The target is a CDI immunity protein domain-containing protein from Gammaproteobacteria.

Target sequence (residues unprefixed): MKIEDLAFIASKSNNMERDITEYCEQYLCTPPECLNQLTLHVAENYHTGKYSYEFSDEVVNLVFGHMTDDFILDHTVGNTLPEPAFSIYLAFDSGEYQRRSDADTVCPIKKYTDPEIALILEEYKGT

Starting antibody Fv (heavy chain H: and light chain L:, each numbered sequentially): VH: DVQLQESGPSLVKPSQTLSLTCSVTGDFITKHAWSWIRKFPGNRLEYMGYVNKDQKAFYNPSLKSRISITRDTSKNQYYLDLNSVTTEDTATYYCANIELEYWGQGTLVTVSA VL: DIVLTQSPATLSVTPGNSVSLSCRASQSVLSLLHWYQQKSHESPRLLIKYASQLESGIPSRFSGSGSGTDFTLSINSVETEDFGMYFCQQGRFAPFTFGGGTKLEIK

Predicted complex (target, then binder):
């Protein structure tokens, strides 16, 4: 099972705990590391235009739902959330709604999601 | 226009449970995650946790087993319960969205015998 | 937890002068650093999001700069309405954390 397959499963499922567990057994990684790899994969492909905002947002929303599950938190120090998975989720979440402080013509995806995804990718893998 | 308003008791006795409500208008609570924050005397702010759209919650480890954050989608409200309070829990309590862009007015809760 | 250290703790200024407030993070928070103003008996008001993005409705005399660990809020030509508390907040790591605040007061 490749990371691309996890992204596709996440976009069509409401629970991916089993798939995360199987991926971790195959690649000898922890569940938080799997979420980090998955969300970085999504951010990279969103940034290059291979993935749409809608597909990317669906994947990271499902990932966000799992971040507080015991099988994730038990692998973190002090029940912290996985990073950069959490920051990537927040970047996409910020594009989901129009702000009263912005004019109606402002695209929240372009204003909030795109710049933050670019910064996260530069921090972890470069442009 | 998203608006948040806290409600609940202003006085709670030690060892009791502090229970607060955040009423959200102008958007549905099912669309985002929603936070509780408190400000102690002396201007120290503490992030308490959030509840997400799947009714799962993250809690600040400093509050561990004492805190519960829940919601009721039919009322468009979410809630804070803080168990076993002491005078050190005296603070102004705020509700906000997860990005902390929209805040309620705040409600002062005093814990006193 | 990420510690945010704000300095100075108190800043006395004559209206019309310019000031800078510092926030230092114990590790990189990228651009996920936000600035709030809080006056007595009010809720925090967002001024600057993502280190440098001015919130709509906030006067242009406010600006933010920095990335990573070192951040600055600048107020050009302070007005009497600007006096109060200023907090930075990091939004990269959960739980989110706040700085201890800088009190801006009239000299």
């Amino acid at each position: 099972m490749k990371i691309e397959d996890l992204a596709f499963i996440a976009s069509k499922s409401n629970n991916m705990e089993r798939d995360i567990t199987e991926y971790c057994e195959q690649y000898l990684c922890t569940p938080p590391e799997c979420l980090n790899q998955l969300t970085l994969h999504v951010a990279e492909n969103y940034h290059t235009g291979k993935y749409s905002y809608e597909f990317s947002d669906e994947v990271v929303n499902l990932v966000f739902g799992h971040m507080t599950d015991d099988f994730i938190l038990d692998h973190t120090v002090g029940n912290t959330l996985p990073e950069p998975a959490f920051s990537i989720y927040l970047a996409f979440d910020s594009g989901e709604y129009q702000r009263r402080s912005d004019a109606d013509t402002v695209c929240p995806i372009k204003k909030y999601t795109d710049p933050e995804i670019a910064l996260i990718l530069e921090e972890y893998k470069g442009t | 226009d998203v608006q948040l308003q806290e409600s609940g008791p202003s006085l709670v006795k030690p060892s009791q449970t502090l229970s607060l409500t955040c009423s959200v208008t102008g958007d549905f609570i099912t669309k985002h995650a929603w936070s509780w924050i408190r400000k102690f005397p002396g201007n120290r702010l503490e992030y308490m946790g959030y509840v997400n759209k799947d009714q799962k919650a993250f809690y600040n480890p400093s509050l561990k087993s004492r805190i519960s954050i829940t919601r009721d989608t039919s009322k468009n409200q979410y809630y804070l319960d803080l168990n076993s309070v002491t005078t050190e829990d005296t603070a102004t309590y705020y509700c906000a969205n997860i990005e902390l862009e929209y805040w309620g007015q705040g409600t002062l809760v005093t814990v006193s015998a | 937890d990420i510690v945010l250290t704000q300095s100075p703790a108190t800043l006395s200024v004559t209206p019309g002068n310019s000031v800078s407030l510092s926030c230092r993070a114990s590790q990189s928070v990228l651009s996920l650093l936000h600035w709030y103003q809080q006056k007595s008996h009010e809720s925090p008001r967002l001024l600057i999001k993502y280190a440098s993005q001015l919130e709509s409705g906030i006067p242009s005399r406010f600006s933010g700069s920095g990335s990573g660990t070192d951040f600055t809020l600048s107020i050009n030509s302070v007005e009497t309405e600007d006096f109060g508390m200023y907090f930075c907040q990091q939004g990269r790591f959960a739980p989110f954390t706040f700085g201890g605040g800088t009190k801006l007061e009239i000299k």

All structures and outcomes here come from computational predictions, and no affinity has been measured.

## Variant 1: heavy position 102

H:Y102->N leaves predicted affinity essentially unchanged. The CDR-H3 tyrosine only grazes the target loop carrying Y97, R99 and R100, and asparagine makes no persistent contact. The ring therefore seems to contribute little. The starting design remains the incumbent.

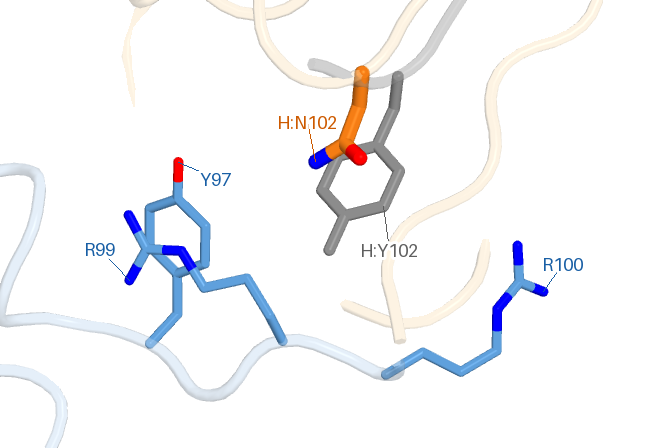
H:Y102->N beside target Y97, R99 and R100, with the old side chain gray, the new one orange and target residues blue. Throughout, dashed lines are the polar contacts of just the one model drawn; some don't hold up in repeat predictions, and the text doesn't count them.

## Variant 2: heavy positions 52 and 102

H:N52->L/H:Y102->I is predicted to impair binding severely. In CDR-H2, leucine keeps the asparagine's contact with F64 and also reaches G65, while H:I102 settles against Y97. These added contacts do not explain the loss. Position 102 has just tolerated a change, which casts suspicion on position 52, but the pair cannot be separated here. Neither is kept.

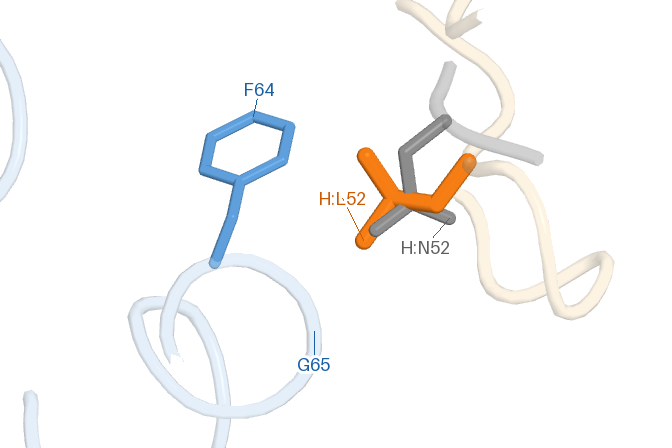
H:N52->L with target F64 and G65.

## Variant 3: light position 30

With L:L30->V, predicted affinity decreases. The CDR-L1 leucine rests against I120 and E123, whereas valine, a carbon shorter, has no lasting hold on the target. It probably lacks the reach to cover this surface, so leucine stays.

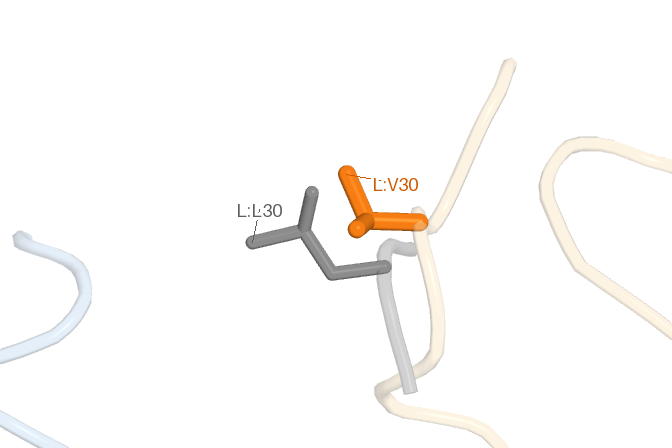
L:L30->V, with the old binder overlaid on the new pose and no target residue near enough to draw.

## Variant 4: heavy position 101

H:E101->D makes little difference to predicted binding. The CDR-H3 glutamate forms a salt bridge with R99 and a hydrogen bond to Y97. The shorter aspartate keeps only the salt bridge, suggesting that the charge pairing matters more than the hydrogen bond. The incumbent retains glutamate.

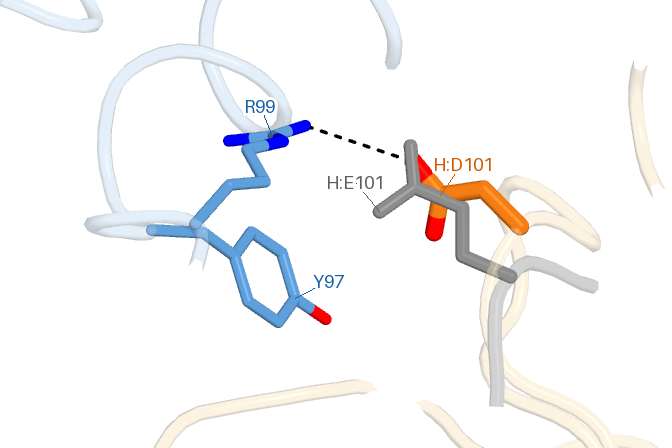
H:E101->D with target Y97 and R99.

## Variant 5: light position 30

L:L30->N is expected to give a weaker binder. Asparagine trades the packing against I120 and E123 for a hydrogen bond to E116. An exposed hydrogen bond competes with water and may not repay the loss of nonpolar contact. Together with valine, this suggests that the site needs both length and hydrophobicity, and leucine again stays.

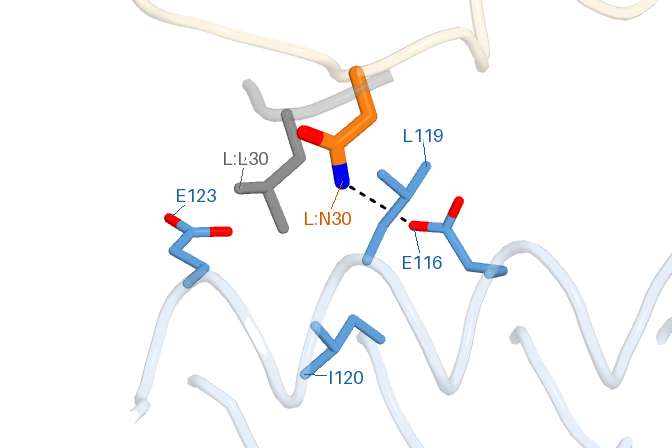
L:L30->N with target E116, L119, I120 and E123.

## Variant 6: heavy position 58

H:F58->Y is predicted to improve binding. Both rings lie against L81 from CDR-H2, and the added hydroxyl finds no evident partner, so the local contacts leave the gain unexplained. Elsewhere, H:I98 meets F86, L:L30 meets Y124, and L:S31 hydrogen-bonds to E123, perhaps reflecting a small adjustment of the whole Fv. This variant becomes the incumbent.

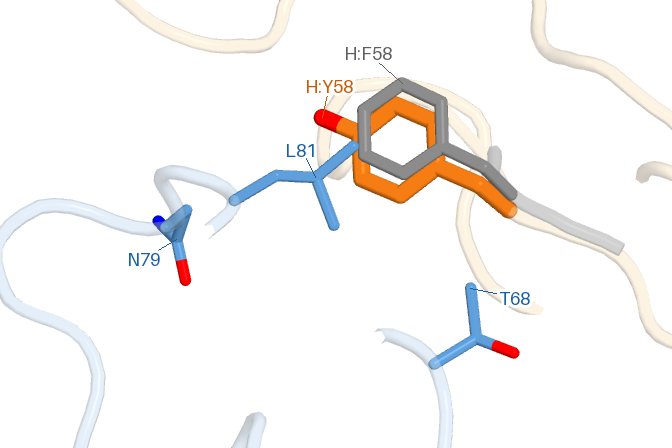
H:F58->Y with target T68, N79 and L81.

## Variant 7: heavy position 54

After H:D54->N, predicted affinity is much lower. The CDR-H2 aspartate only skims G65, and asparagine is similarly marginal near N61 and G65. H:K53 gains a salt bridge with D93, while contacts from H:V2 to Y97, H:E99 to L90 and L:A94 to T80 disappear. Direct contacts hardly account for such a drop; the carboxylate may instead support the loop's shape. Aspartate is retained.

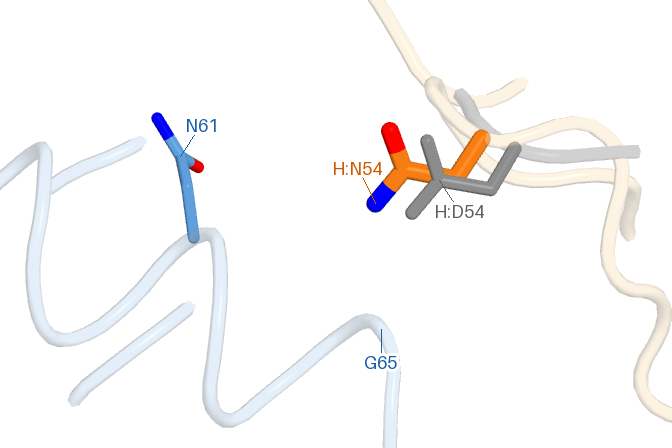
H:D54->N with target N61 and G65.

## Variant 8: heavy position 57

Predicted binding is far weaker with H:A57->L. Alanine sits at the fringe of T68, and the leucine variant gains a backbone hydrogen bond to that residue. However, H:Y58 moves from L81 to T68, H:Y50 loses T68, and L:A94 loses T80. The branched side chain may shift CDR-H2 at the expense of its neighbours' packing. The substitution is dropped.

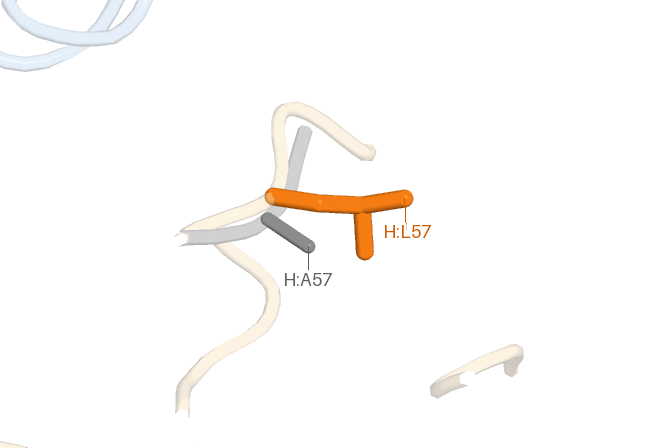
H:A57->L, with no target residue near enough to draw.

## Variant 9: light positions 93 and 94

L:F93->W/L:A94->M increases predicted affinity. In CDR-L3, L:F93 has no consistent contact in the incumbent, and tryptophan only brushes T80 and E83. L:A94 lies against T80 and L81; methionine keeps L81, extends to F86 and makes a backbone hydrogen bond to T80. Its long, flexible nonpolar chain plausibly suits this hydrophobic patch, although neither substitution is tested alone. Both join the incumbent.

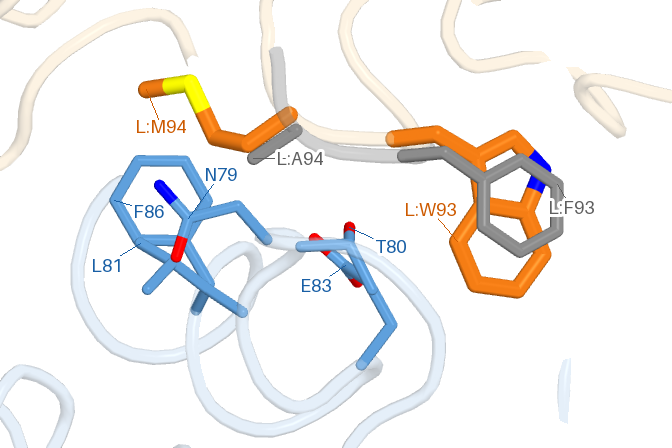
L:F93->W/L:A94->M with target N79, T80, L81, E83 and F86.

## Variant 10: heavy position 56

H:K56->I is expected to be a much weaker binder. The CDR-H2 lysine forms a salt bridge with D69 and a hydrogen bond to the backbone of G65. Isoleucine can make neither and merely grazes G65. The light chain also loses contacts with E116, L119 and E123. A long, positively charged side chain appears important here, and lysine stays.

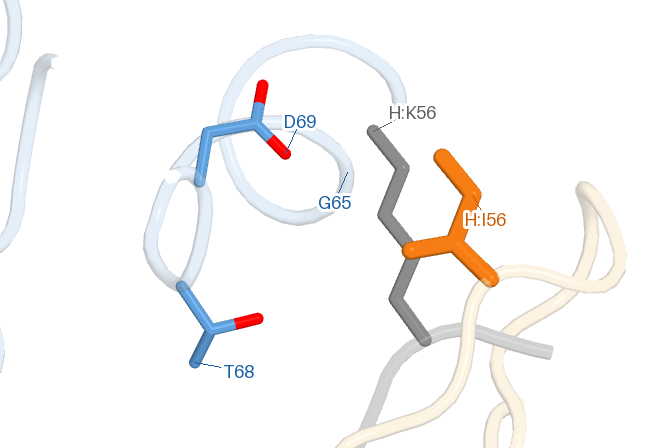
H:K56->I with target G65, T68 and D69.

## Variant 11: heavy position 52

H:N52->A lowers predicted affinity. Alanine still touches F64, so the local contacts offer little explanation, though L:L30 loses E123. The earlier variant with leucine here also kept F64 and fell. One reading that fits both is that the polar amide helps organize CDR-H2 in a way nonpolar side chains cannot. Asparagine is kept.

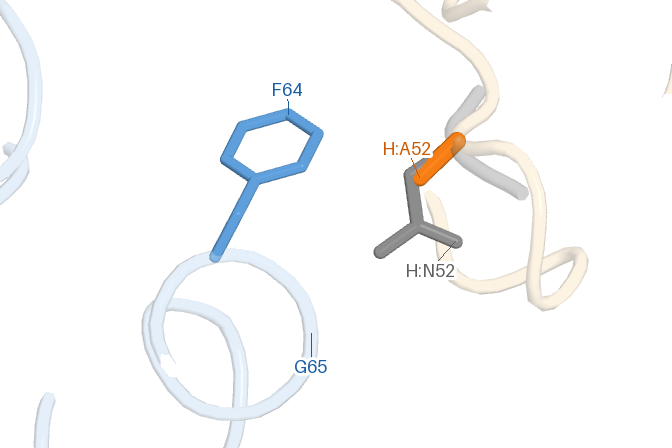
H:N52->A with target F64 and G65.

## Variant 12: heavy position 57

With H:A57->Q, predicted binding is about the same. Like alanine, glutamine makes only glancing contact with T68, and H:Y58 keeps its hold on L81. Size alone is thus unlikely to explain the leucine result; branching or hydrophobicity may matter more. The incumbent keeps alanine.

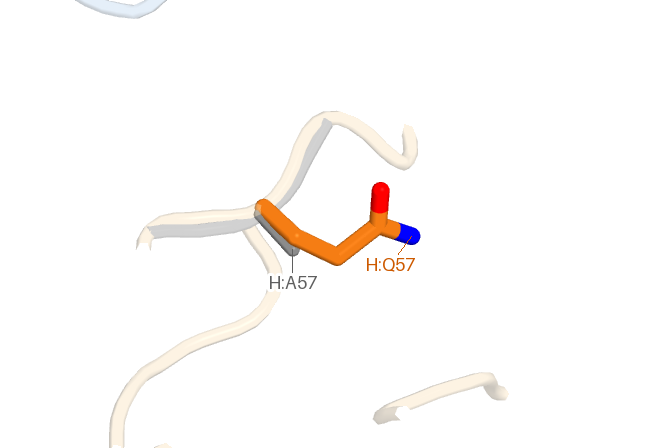
H:A57->Q, with no target residue close enough to show.

## Variant 13: heavy position 99

For H:E99->H, predicted binding is stronger. The CDR-H3 glutamate lies against L90 and D93, placing its negative charge beside that of D93. Histidine keeps those contacts, hydrogen-bonds to D93, and extends the packing to S94 and Y97. Replacing repulsion with a hydrogen bond probably helps. H:K53 also gains a salt bridge with D93, although H:H32 loses its hydrogen bond there. This variant is the new incumbent.

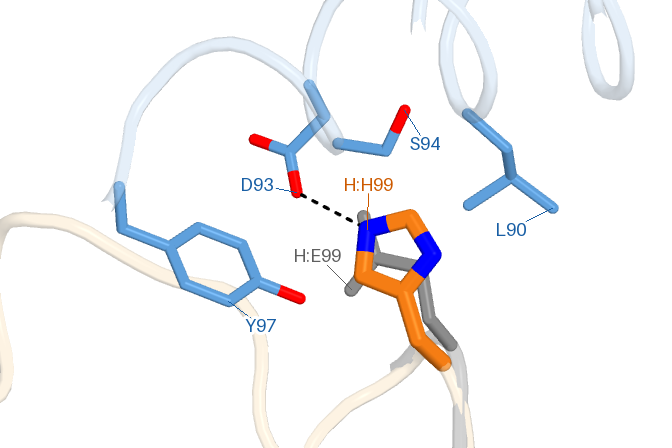
H:E99->H with target L90, D93, S94 and Y97.

## Variant 14: light position 32

L:L32->F has no appreciable effect on predicted affinity. The CDR-L1 leucine is only loosely near E83, S87 and L119, while phenylalanine sits firmly against S87, I120 and Y124. Meanwhile, L:S31 loses its backbone hydrogen bond to E123 and L:K49 loses contact with Y112, so gains and losses may cancel. Leucine stays.

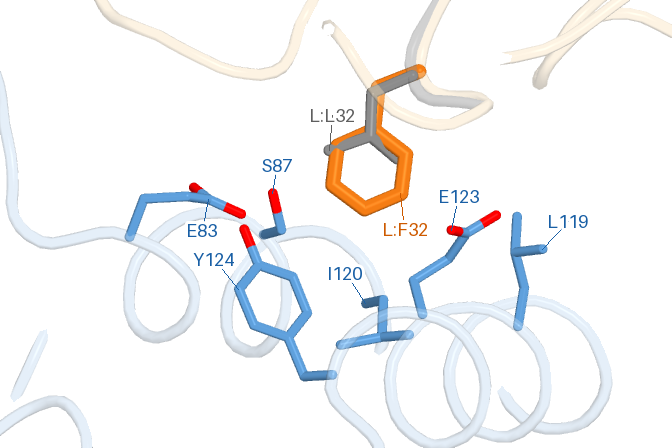
L:L32->F with target E83, S87, L119, I120, E123 and Y124.

## What the predictions favor

The best design carries H:F58->Y/H:E99->H/L:F93->W/L:A94->M. Its predicted binding is much stronger than that of the start, and its interface is modelled with confidence.

Final sequence: VH: DVQLQESGPSLVKPSQTLSLTCSVTGDFITKHAWSWIRKFPGNRLEYMGYVNKDQKAYYNPSLKSRISITRDTSKNQYYLDLNSVTTEDTATYYCANIHLEYWGQGTLVTVSA VL: DIVLTQSPATLSVTPGNSVSLSCRASQSVLSLLHWYQQKSHESPRLLIKYASQLESGIPSRFSGSGSGTDFTLSINSVETEDFGMYFCQQGRWMPFTFGGGTKLEIK

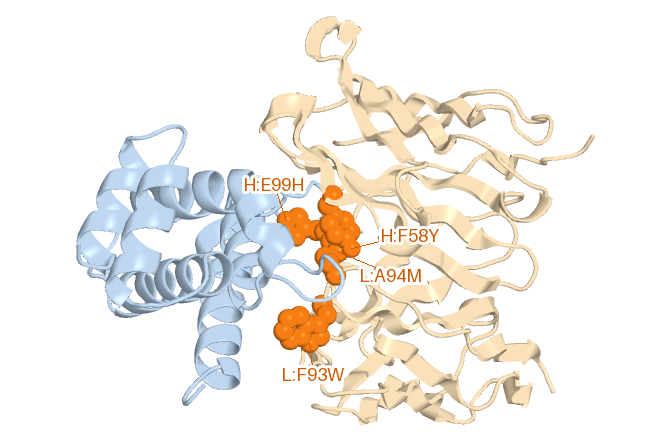
The final complex, with the target pale blue, the binder pale orange and side chains that differ from the start as orange spheres.

The predictions favor nonpolar coverage of target F64, L81, F86 and L90. H:Y50, H:Y58, H:I98 and L:F96 supply much of it, joined by L:M94, which is supported only in combination with L:W93. Near target E123 and Y124, L:30 does best with the reach and hydrophobicity of leucine.

Around this core, the models favor complementary polar groups: lysine at H:56 for D69 and the G65 backbone, histidine rather than an acid at H:99 beside D93, and an acid of either length at H:101 for R99. H:K53 pairs with D93 and E96, and L:K49 and L:Y50 engage E116, though these positions are untested.

CDR-H2 calls for the most caution. The predictions favor keeping H:N52, H:D54 and H:K56 and avoiding leucine at H:57, even where a residue makes little direct contact. By contrast, H:102 tolerates asparagine and L:32 tolerates phenylalanine without predicted benefit. Extra contacts alone do not ensure higher predicted affinity, especially when neighbouring residues lose theirs.